The target was an exonuclease from Frankiaceae.

Target sequence: MGDTVPGMPLIFAVDAETNGLYGPVWAIGAVVLDPEAGAVRSVFRGQISPGEVTDDWTRKHVVPVVDLPRYSSRAELLEAFWGFWEGHRGEERASAVADVGAPVEAGLFRACVERHPAARWDRGPYPLHELASALWMAGFDPDIDRRAFCGRADLTPHDPVDDATLAALCWARLARMRPVAA

Starting minibinder sequence: VIEYPPDTAAGRLQRAQAPAEVDAVINGLTDEDYEELKRISRELKASGRFEAQAERFPYLGAALRWLMKHA

This is the structural model for those sequences.
Amino acid sequence: MGDTVPGMPLIFAVDAETNGLYGPVWAIGAVVLDPEAGAVRSVFRGQISPGEVTDDWTRKHVVPVVDLPRYSSRAELLEAFWGFWEGHRGEERASAVADVGAPVEAGLFRACVERHPAARWDRGPYPLHELASALWMAGFDPDIDRRAFCGRADLTPHDPVDDATLAALCWARLARMRPVAA
Amino acid sequence: VIEYPPDTAAGRLQRAQAPAEVDAVINGLTDEDYEELKRISRELKASGRFEAQAERFPYLGAALRWLMKHA
């Protein structure tokens, strides 16, 4: 019995592409989604030159799909992303979400923090929520087809913005399913 | 758990002891290797063995989930 029901937190969903599983990030998509309106409020999109991709499989199958605004260096890409994150982390209490985010998206935030550790050590996501774990806990296969789960077959696989949008939509659906607190 | 032959991508991922070794396997994946890893992931899930396999061989588990995210 509460006097009010607070609105659902905004969702900050992020998807990164890396060189291999543990290598550096070369492309980032992120969205801020209002789960009550069902609407994306803000989008970050950025990449560095795909010529820095060393992984043959990624170069063959991912690079051709990813066409994001170019930054001249990884440092500039990370600074732009961090600015986007900082703009959304505190004021709206956004929940940070990644889909299979270890080590990739967790590594992205770590890399951003390490660029300015004295200023940023306590300003990353706390926590970075894991979509696959939330799916499992809600009784779904953690590898369920995200597009089918959200009814968004129109979103392009491997596009970091579309993948981030899918993660946000899946999280929003799961959040609406949570039992009422006792 | 299943042990894969050491001259396969899955076998090399099972034996990796550092992140650099995992990425060396990923860097060298052919399309055939990629399809075989996807097949392995689907078989482990269908038999209910994926979680046990990933617990015993964490780098294989991480790589399989990462590749499925890209599919």

Every structure here was predicted, and every verdict on binding was computed from those structures rather than measured.

## Step 1: Asp23, Asn27, Ala63 and Lys69

As for histidine in place of Asp23, lysine in place of Asn27, phenylalanine in place of Ala63 and histidine in place of Lys69, the binder ended up with far worse predicted binding. It could no longer be placed reliably on the target.

Asp23 had hydrogen-bonded to the target's backbone from Leu21 to Gly23, and Lys69 had formed salt bridges with the target's Asp15 and Glu105. A mostly neutral histidine would probably do either job poorly, though the other edits may share the blame. The starting design remained the incumbent, the best so far.

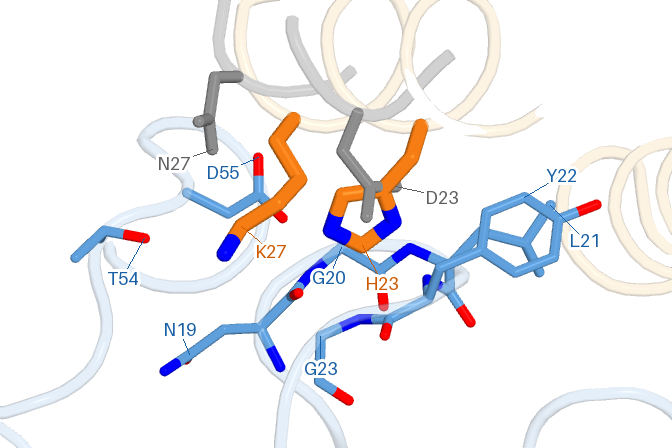
Histidine in place of Asp23 and lysine in place of Asn27, overlaid on the earlier pose, with old side chains gray, new ones orange and target residues, including Leu21, Tyr22 and Asp55, blue. These views use one predicted model apiece and draw its polar contacts as dashes; a bond that most other predictions lack is treated as absent in the text.

## Step 2: Ile26, Asn27, Tyr34 and Trp66

Aspartate in place of Ile26, histidine in place of Asn27, phenylalanine in place of Tyr34 and leucine in place of Trp66 together appeared highly detrimental to predicted binding. No convincing complex emerged, and the edits were dropped.

The binder's Ile26 and Trp66 had both rested against the target's Leu21. Charging one and shrinking the other may have spoiled that hydrophobic patch.

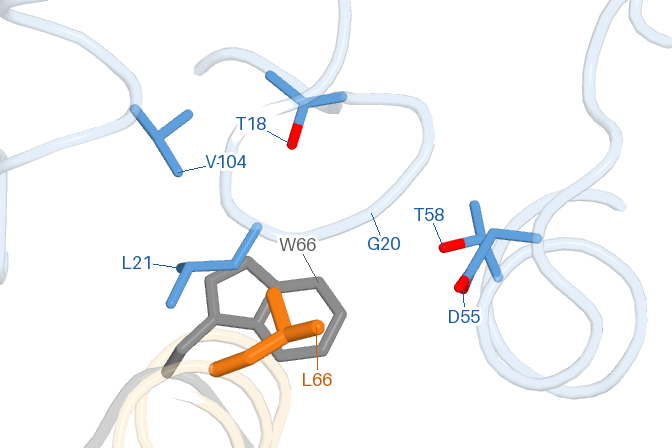
Leucine in place of Trp66, with the target's Gly20, Leu21 and Val104.

## Step 3: Ala18, Tyr34, Tyr59 and Ala71

Let's talk about valine in place of Ala18, tryptophan in place of Tyr34, and phenylalanine in place of both Tyr59 and Ala71. Together they greatly helped predicted binding.

Trp34 kept its predecessor's contact with the target's Trp57, and Phe59 stayed against the target's Tyr22. Val18 made no lasting contact, while Phe71 only grazed the target's His158. Elsewhere, the binder's Ile26 switched from the target's Leu21 to Trp57, and Asn27 gained hydrogen bonds to the target's Asp55 and Asp56, although Asp23 lost its bond to the target's Gly23.

The larger ring at position 34 may have reseated the binder around Trp57, but no edit was tested alone. All four were carried forward in the new incumbent.

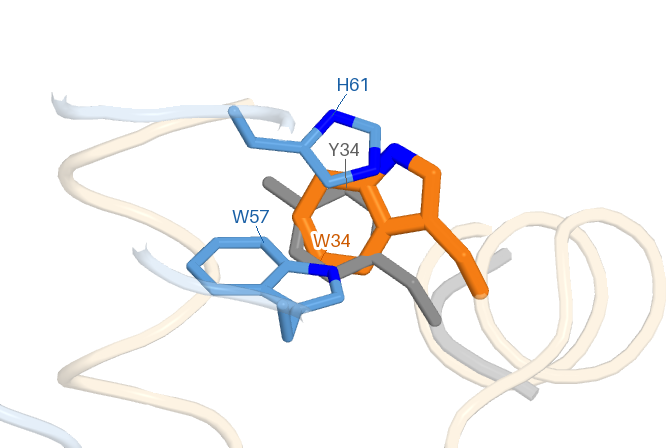
Tryptophan in place of Tyr34, with the target's Trp57 and His61.

## Step 4: Leu29, Asp31, Glu51 and Ala63

With isoleucine in place of Leu29, lysine in place of Asp31, arginine in place of Glu51 and serine in place of Ala63, the binder ended up far worse in the prediction, with no dependable position on the target.

Leu29 had touched the target's Trp57, and Asp31 had paired with the target's Lys60. Lysine at position 31 could have turned that attraction into repulsion, though its effect was not isolated. The incumbent stayed.

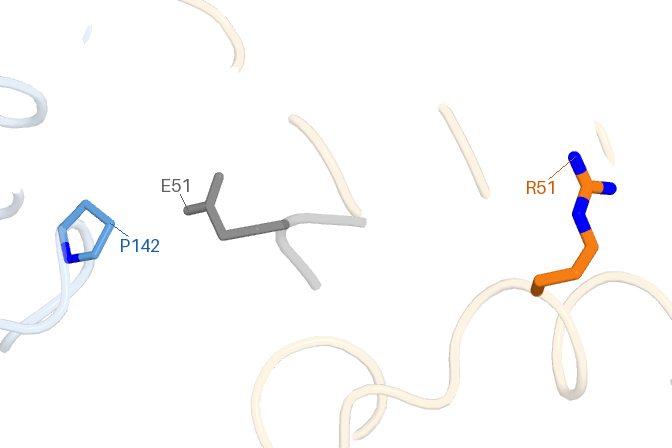
Arginine in place of Glu51, overlaid on the earlier pose, with the target's Pro142.

## Step 5: Leu67

Isoleucine in place of Leu67 appeared detrimental to modelled binding. Leucine had reached from the binder's last helix to the target's Trp57, whereas isoleucine found no consistent partner. The binder's Ile26 also left Trp57, and Asn27 lost its hydrogen bonds to the target.

These side chains are the same size, but isoleucine branches closer to the backbone, so shape probably mattered here. Leucine was kept.

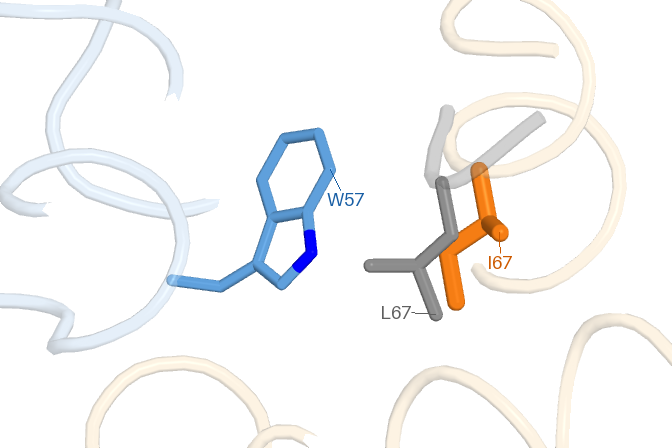
Isoleucine in place of Leu67, with the target's Trp57.

## Step 6: Val22, Asp23, Leu29 and Met68

Consider threonine in place of both Val22 and Leu29, serine in place of Asp23 and asparagine in place of Met68. They badly hurt predicted binding and left the binder's placement uncertain.

Val22 and Leu29 had leaned on the target's Tyr22 and Trp57, respectively. Polar threonine probably suited those rings less well, and serine may have been too short to reproduce Asp23's hydrogen bonds. None of the edits was retained.

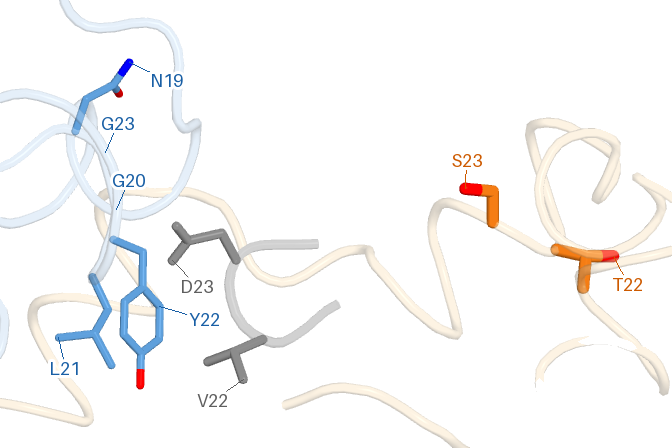
Serine in place of Asp23 and threonine in place of Val22, overlaid on the earlier pose, with the target's Asn19 through Gly23.

## Step 7: Ile26, Lys45, Leu67 and Lys69

As for valine in place of Ile26, leucine in place of Lys45, tyrosine in place of Leu67 and arginine in place of Lys69, computed binding ended up far worse, without a trustworthy complex to inspect.

Leucine could not supply Lys45's salt bridges to the target's Asp141 and Asp143. The other edits resized side chains against the target's Trp57 and put a bulkier charged group where lysine had met the target's Asp15. Any of these could have contributed, and the incumbent held.

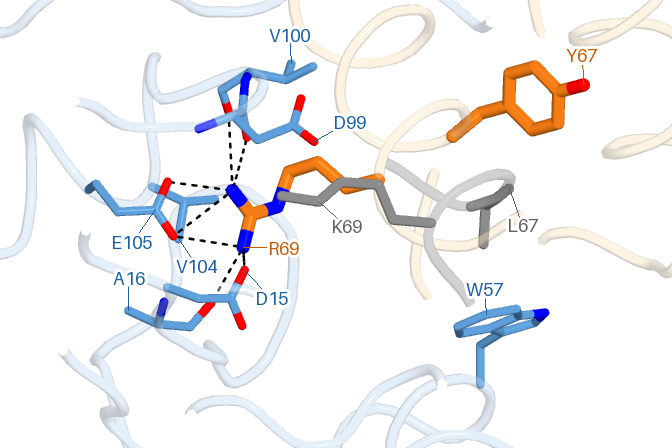
Arginine in place of Lys69 and tyrosine in place of Leu67, with the target's Asp15, Trp57, Asp99 and Glu105.

## Step 8: Trp66

Tyrosine in place of Trp66 appeared strongly detrimental to predicted binding. From the binder's last helix, tryptophan had spanned the target's Gly20, Leu21 and Trp57. Tyrosine kept only Leu21 of these, adding the target's Val104. The binder's Ile26 slipped back from Trp57 to Leu21, and Asn27's hydrogen bonds disappeared.

Tryptophan's fused rings apparently joined two target patches that a single ring could not bridge. Trp66 stayed.

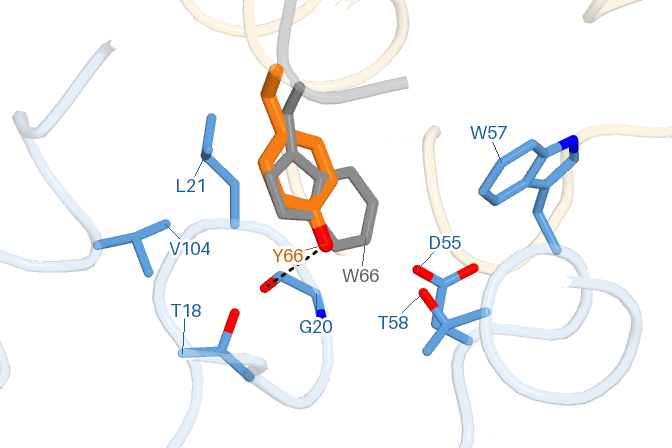
Tyrosine in place of Trp66, with the target's Gly20, Leu21, Trp57 and Val104.

## Step 9: Phe59

Let's talk about arginine in place of Phe59. It hurt predicted binding. Phenylalanine, also in the last helix, had lain against the target's Tyr22, while arginine held no steady contact.

Nothing else changed among the contacts, which suggests that the cost came from trading a snug aromatic ring for a flexible, charged chain. The edit was discarded.

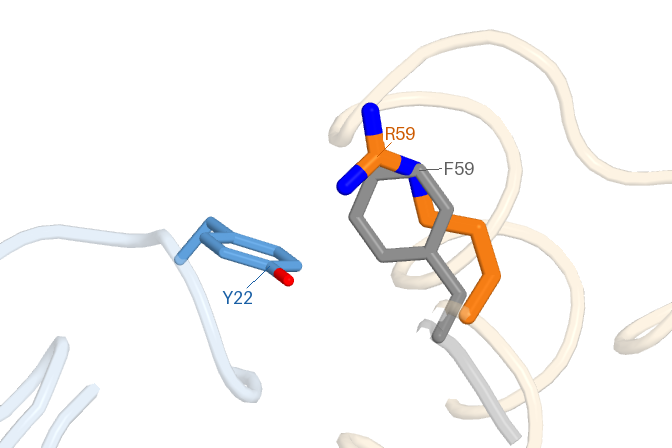
Arginine in place of Phe59, with the target's Tyr22.

## Step 10: His70

With arginine in place of His70, the design ended up binding worse in the model. Histidine, near the binder's C-terminus, had hydrogen-bonded to the target's Glu17 while nestling against its Trp57 and Val62. Arginine formed a salt bridge with Glu17 and kept Trp57, but lost Val62. The binder's Ile26 also came away from Trp57.

A compact ring seemed to suit this spot better than a long, charged side chain, so His70 remained.

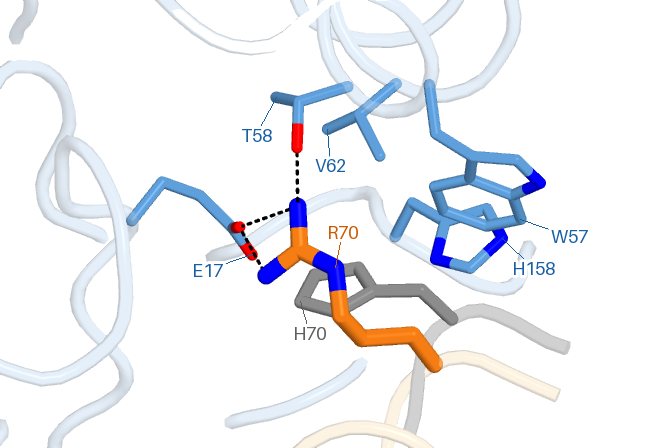
Arginine in place of His70, with the target's Glu17, Trp57, Val62 and His158.

## Step 11: Asp31

Isoleucine in place of Asp31 appeared harmful to computed binding. In the binder's third helix, it exchanged a salt bridge with the target's Lys60 for packing against the target's Asp56 and Trp57. Meanwhile, the binder's Ile26 lost Trp57 and Asn27 lost its hydrogen bonds.

The added packing apparently did not repay those losses, and aspartate was kept.

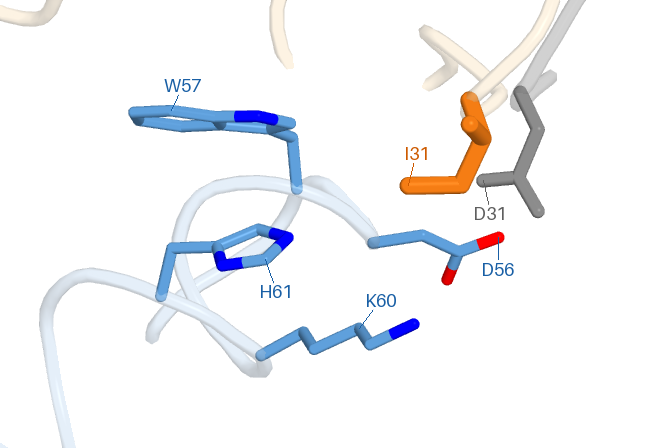
Isoleucine in place of Asp31, with the target's Asp56, Trp57 and Lys60.

## Step 12: Val22, Glu55, Trp66 and His70

Take leucine in place of Val22, arginine in place of Glu55, tyrosine in place of Trp66 and phenylalanine in place of His70. They severely hurt predicted binding, and no reliable bound arrangement was found.

Tyrosine at position 66 had already been costly alone, and phenylalanine could not reproduce His70's hydrogen bond to the target's Glu17. Both were plausible causes, though the other edits could not be cleared. The incumbent was unchanged.

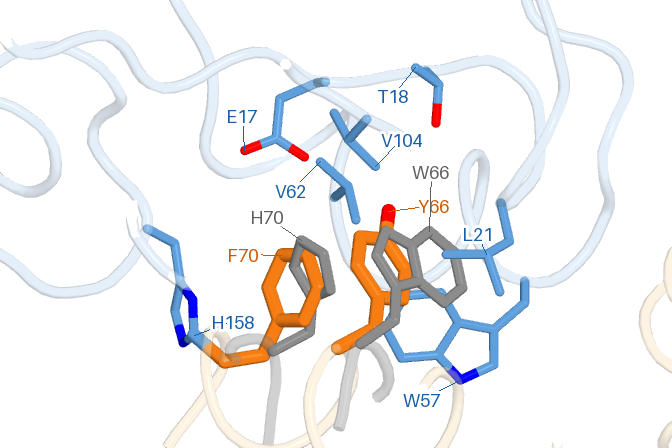
Tyrosine in place of Trp66 and phenylalanine in place of His70, with the target's Glu17, Leu21, Trp57 and His158.

## Step 13: Met68

As for histidine in place of Met68, the binder ended up with far worse predicted binding. Methionine had only brushed the target's Asp143, and histidine settled against it, so the local contacts did not explain the drop.

Farther away, Ile26 parted from the target's Trp57, and Asn27 from the target's Asp55 and Asp56, hinting that the binder had shifted. Met68 was retained.

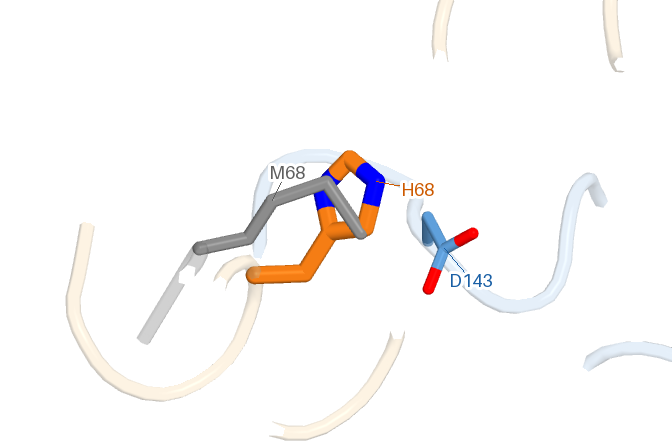
Histidine in place of Met68, with the target's Asp143.

## Step 14: Asp23, Ile26, Asn27 and Lys45

Asparagine in place of Asp23, leucine in place of Ile26, serine in place of Asn27 and arginine in place of Lys45 appeared very detrimental to modelled binding.

Asn23 still bonded to the target's backbone at Tyr22 but no longer at Leu21, and Leu26 touched the target's Leu21 instead of Trp57. Ser27 lost the hydrogen bond to the target's Asp56, and Arg45 the salt bridge to the target's Asp141. Each edit was chemically conservative, but the losses may have added up. The set was rejected.

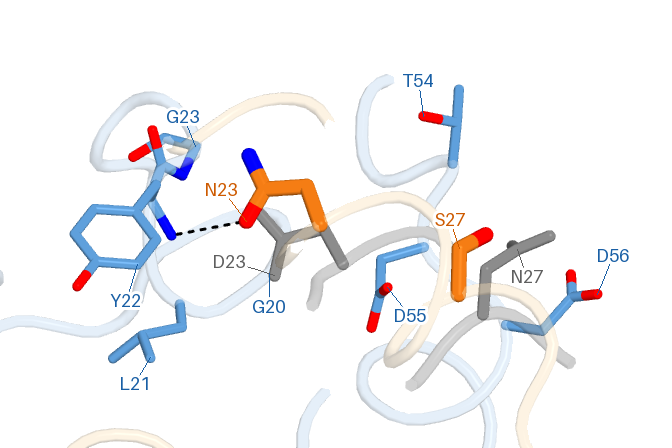
Asparagine in place of Asp23 and serine in place of Asn27, with the target's Leu21, Tyr22, Asp55 and Asp56.

## Step 15: Glu51

Let's talk about glycine in place of Glu51. It helped predicted binding. Glutamate, in the binder's fourth helix, had held a negative charge near the target's negatively charged Asp143. Glycine made no lasting contact, but neighbouring Phe50 now met Asp143, and His70 gained packing and a backbone hydrogen bond with the target's His158. The binder's Asp23 and Lys45 gave up some packing.

Relief of repulsion was a likely reason, perhaps aided by the extra room. Arginine had also removed this negative charge in step 4, but its bulk or the accompanying edits may have masked any benefit. The Gly51 variant became the incumbent.

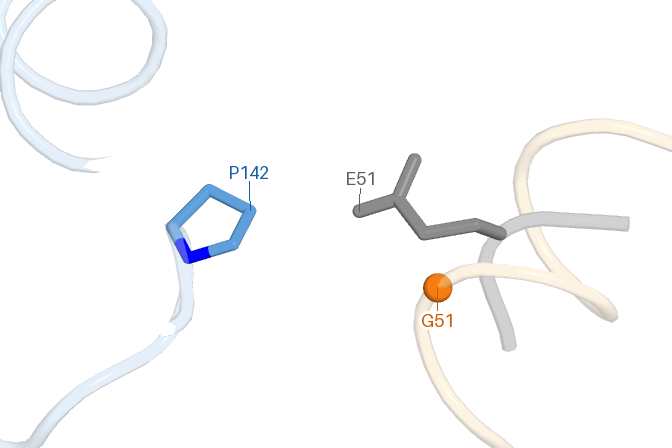
Glycine in place of Glu51, with the target's Pro142.

## Step 16: Lys69

With tyrosine in place of Lys69, predicted binding ended up far worse. Lysine had formed salt bridges with the target's Asp15 and Glu105, plus a backbone hydrogen bond to its His158. Tyrosine merely rested on the target's Asp99.

This acidic pocket probably needed a positive charge that the neutral ring could not offer. Lys69 stayed.

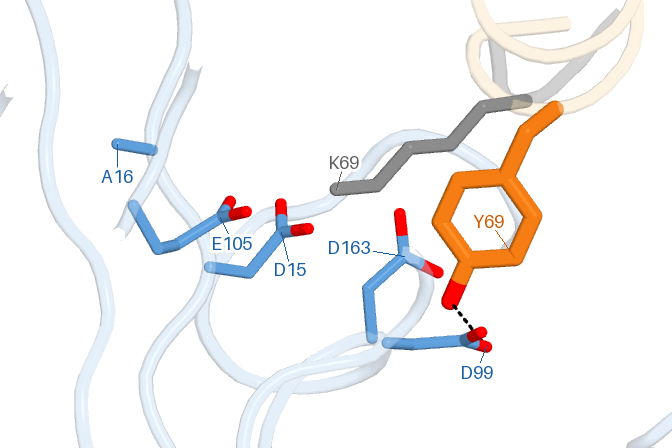
Tyrosine in place of Lys69, with the target's Asp15, Asp99 and Glu105.

## What this target wants

The best design came from step 15 and combined Val18, Trp34, Gly51, Phe59 and Phe71. Its interface was confidently modelled, and it was predicted to bind far better than the start.

Final sequence: VIEYPPDTAAGRLQRAQVPAEVDAVINGLTDEDWEELKRISRELKASGRFGAQAERFPFLGAALRWLMKHF

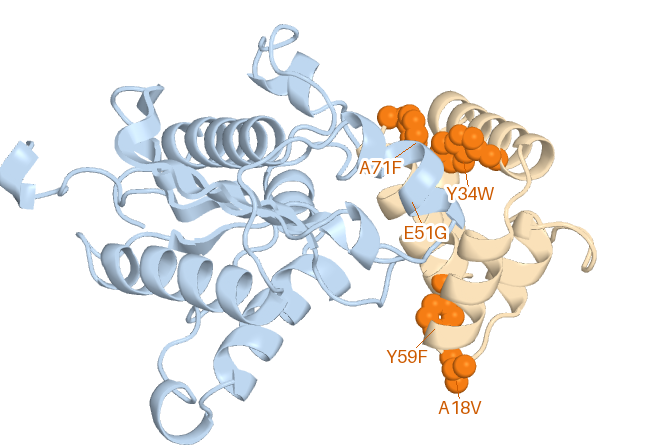
The final complex, with the target pale blue, the binder pale orange and side chains that differ from the start as orange spheres.

The predictions favored surrounding the target's Trp57 with hydrophobic side chains: Ile26, Leu29, Trp34, Trp66, Leu67 and Phe71. Single edits supported tryptophan at position 66 and leucine at 67. At the target's Tyr22 loop, the favored binder offered nonpolar Pro19 and Val22, aromatic Phe59 and hydrogen bonds from Asp23.

Among polar contacts, the models preferred positive Lys69 by the target's Asp15 and Glu105, compact His70 by its Glu17, and negative Asp31 by its Lys60. The target's Asp143 ended up beside the binder's Phe50 and Arg65.

The predictions argued against an acid near Asp143, histidine at position 68, and trading salt bridges for packing. They also favored preserving Ile26's contact with the target's Trp57 and Asn27's hydrogen bonds to its Asp55 and Asp56, which several unsuccessful edits disturbed from elsewhere in the binder.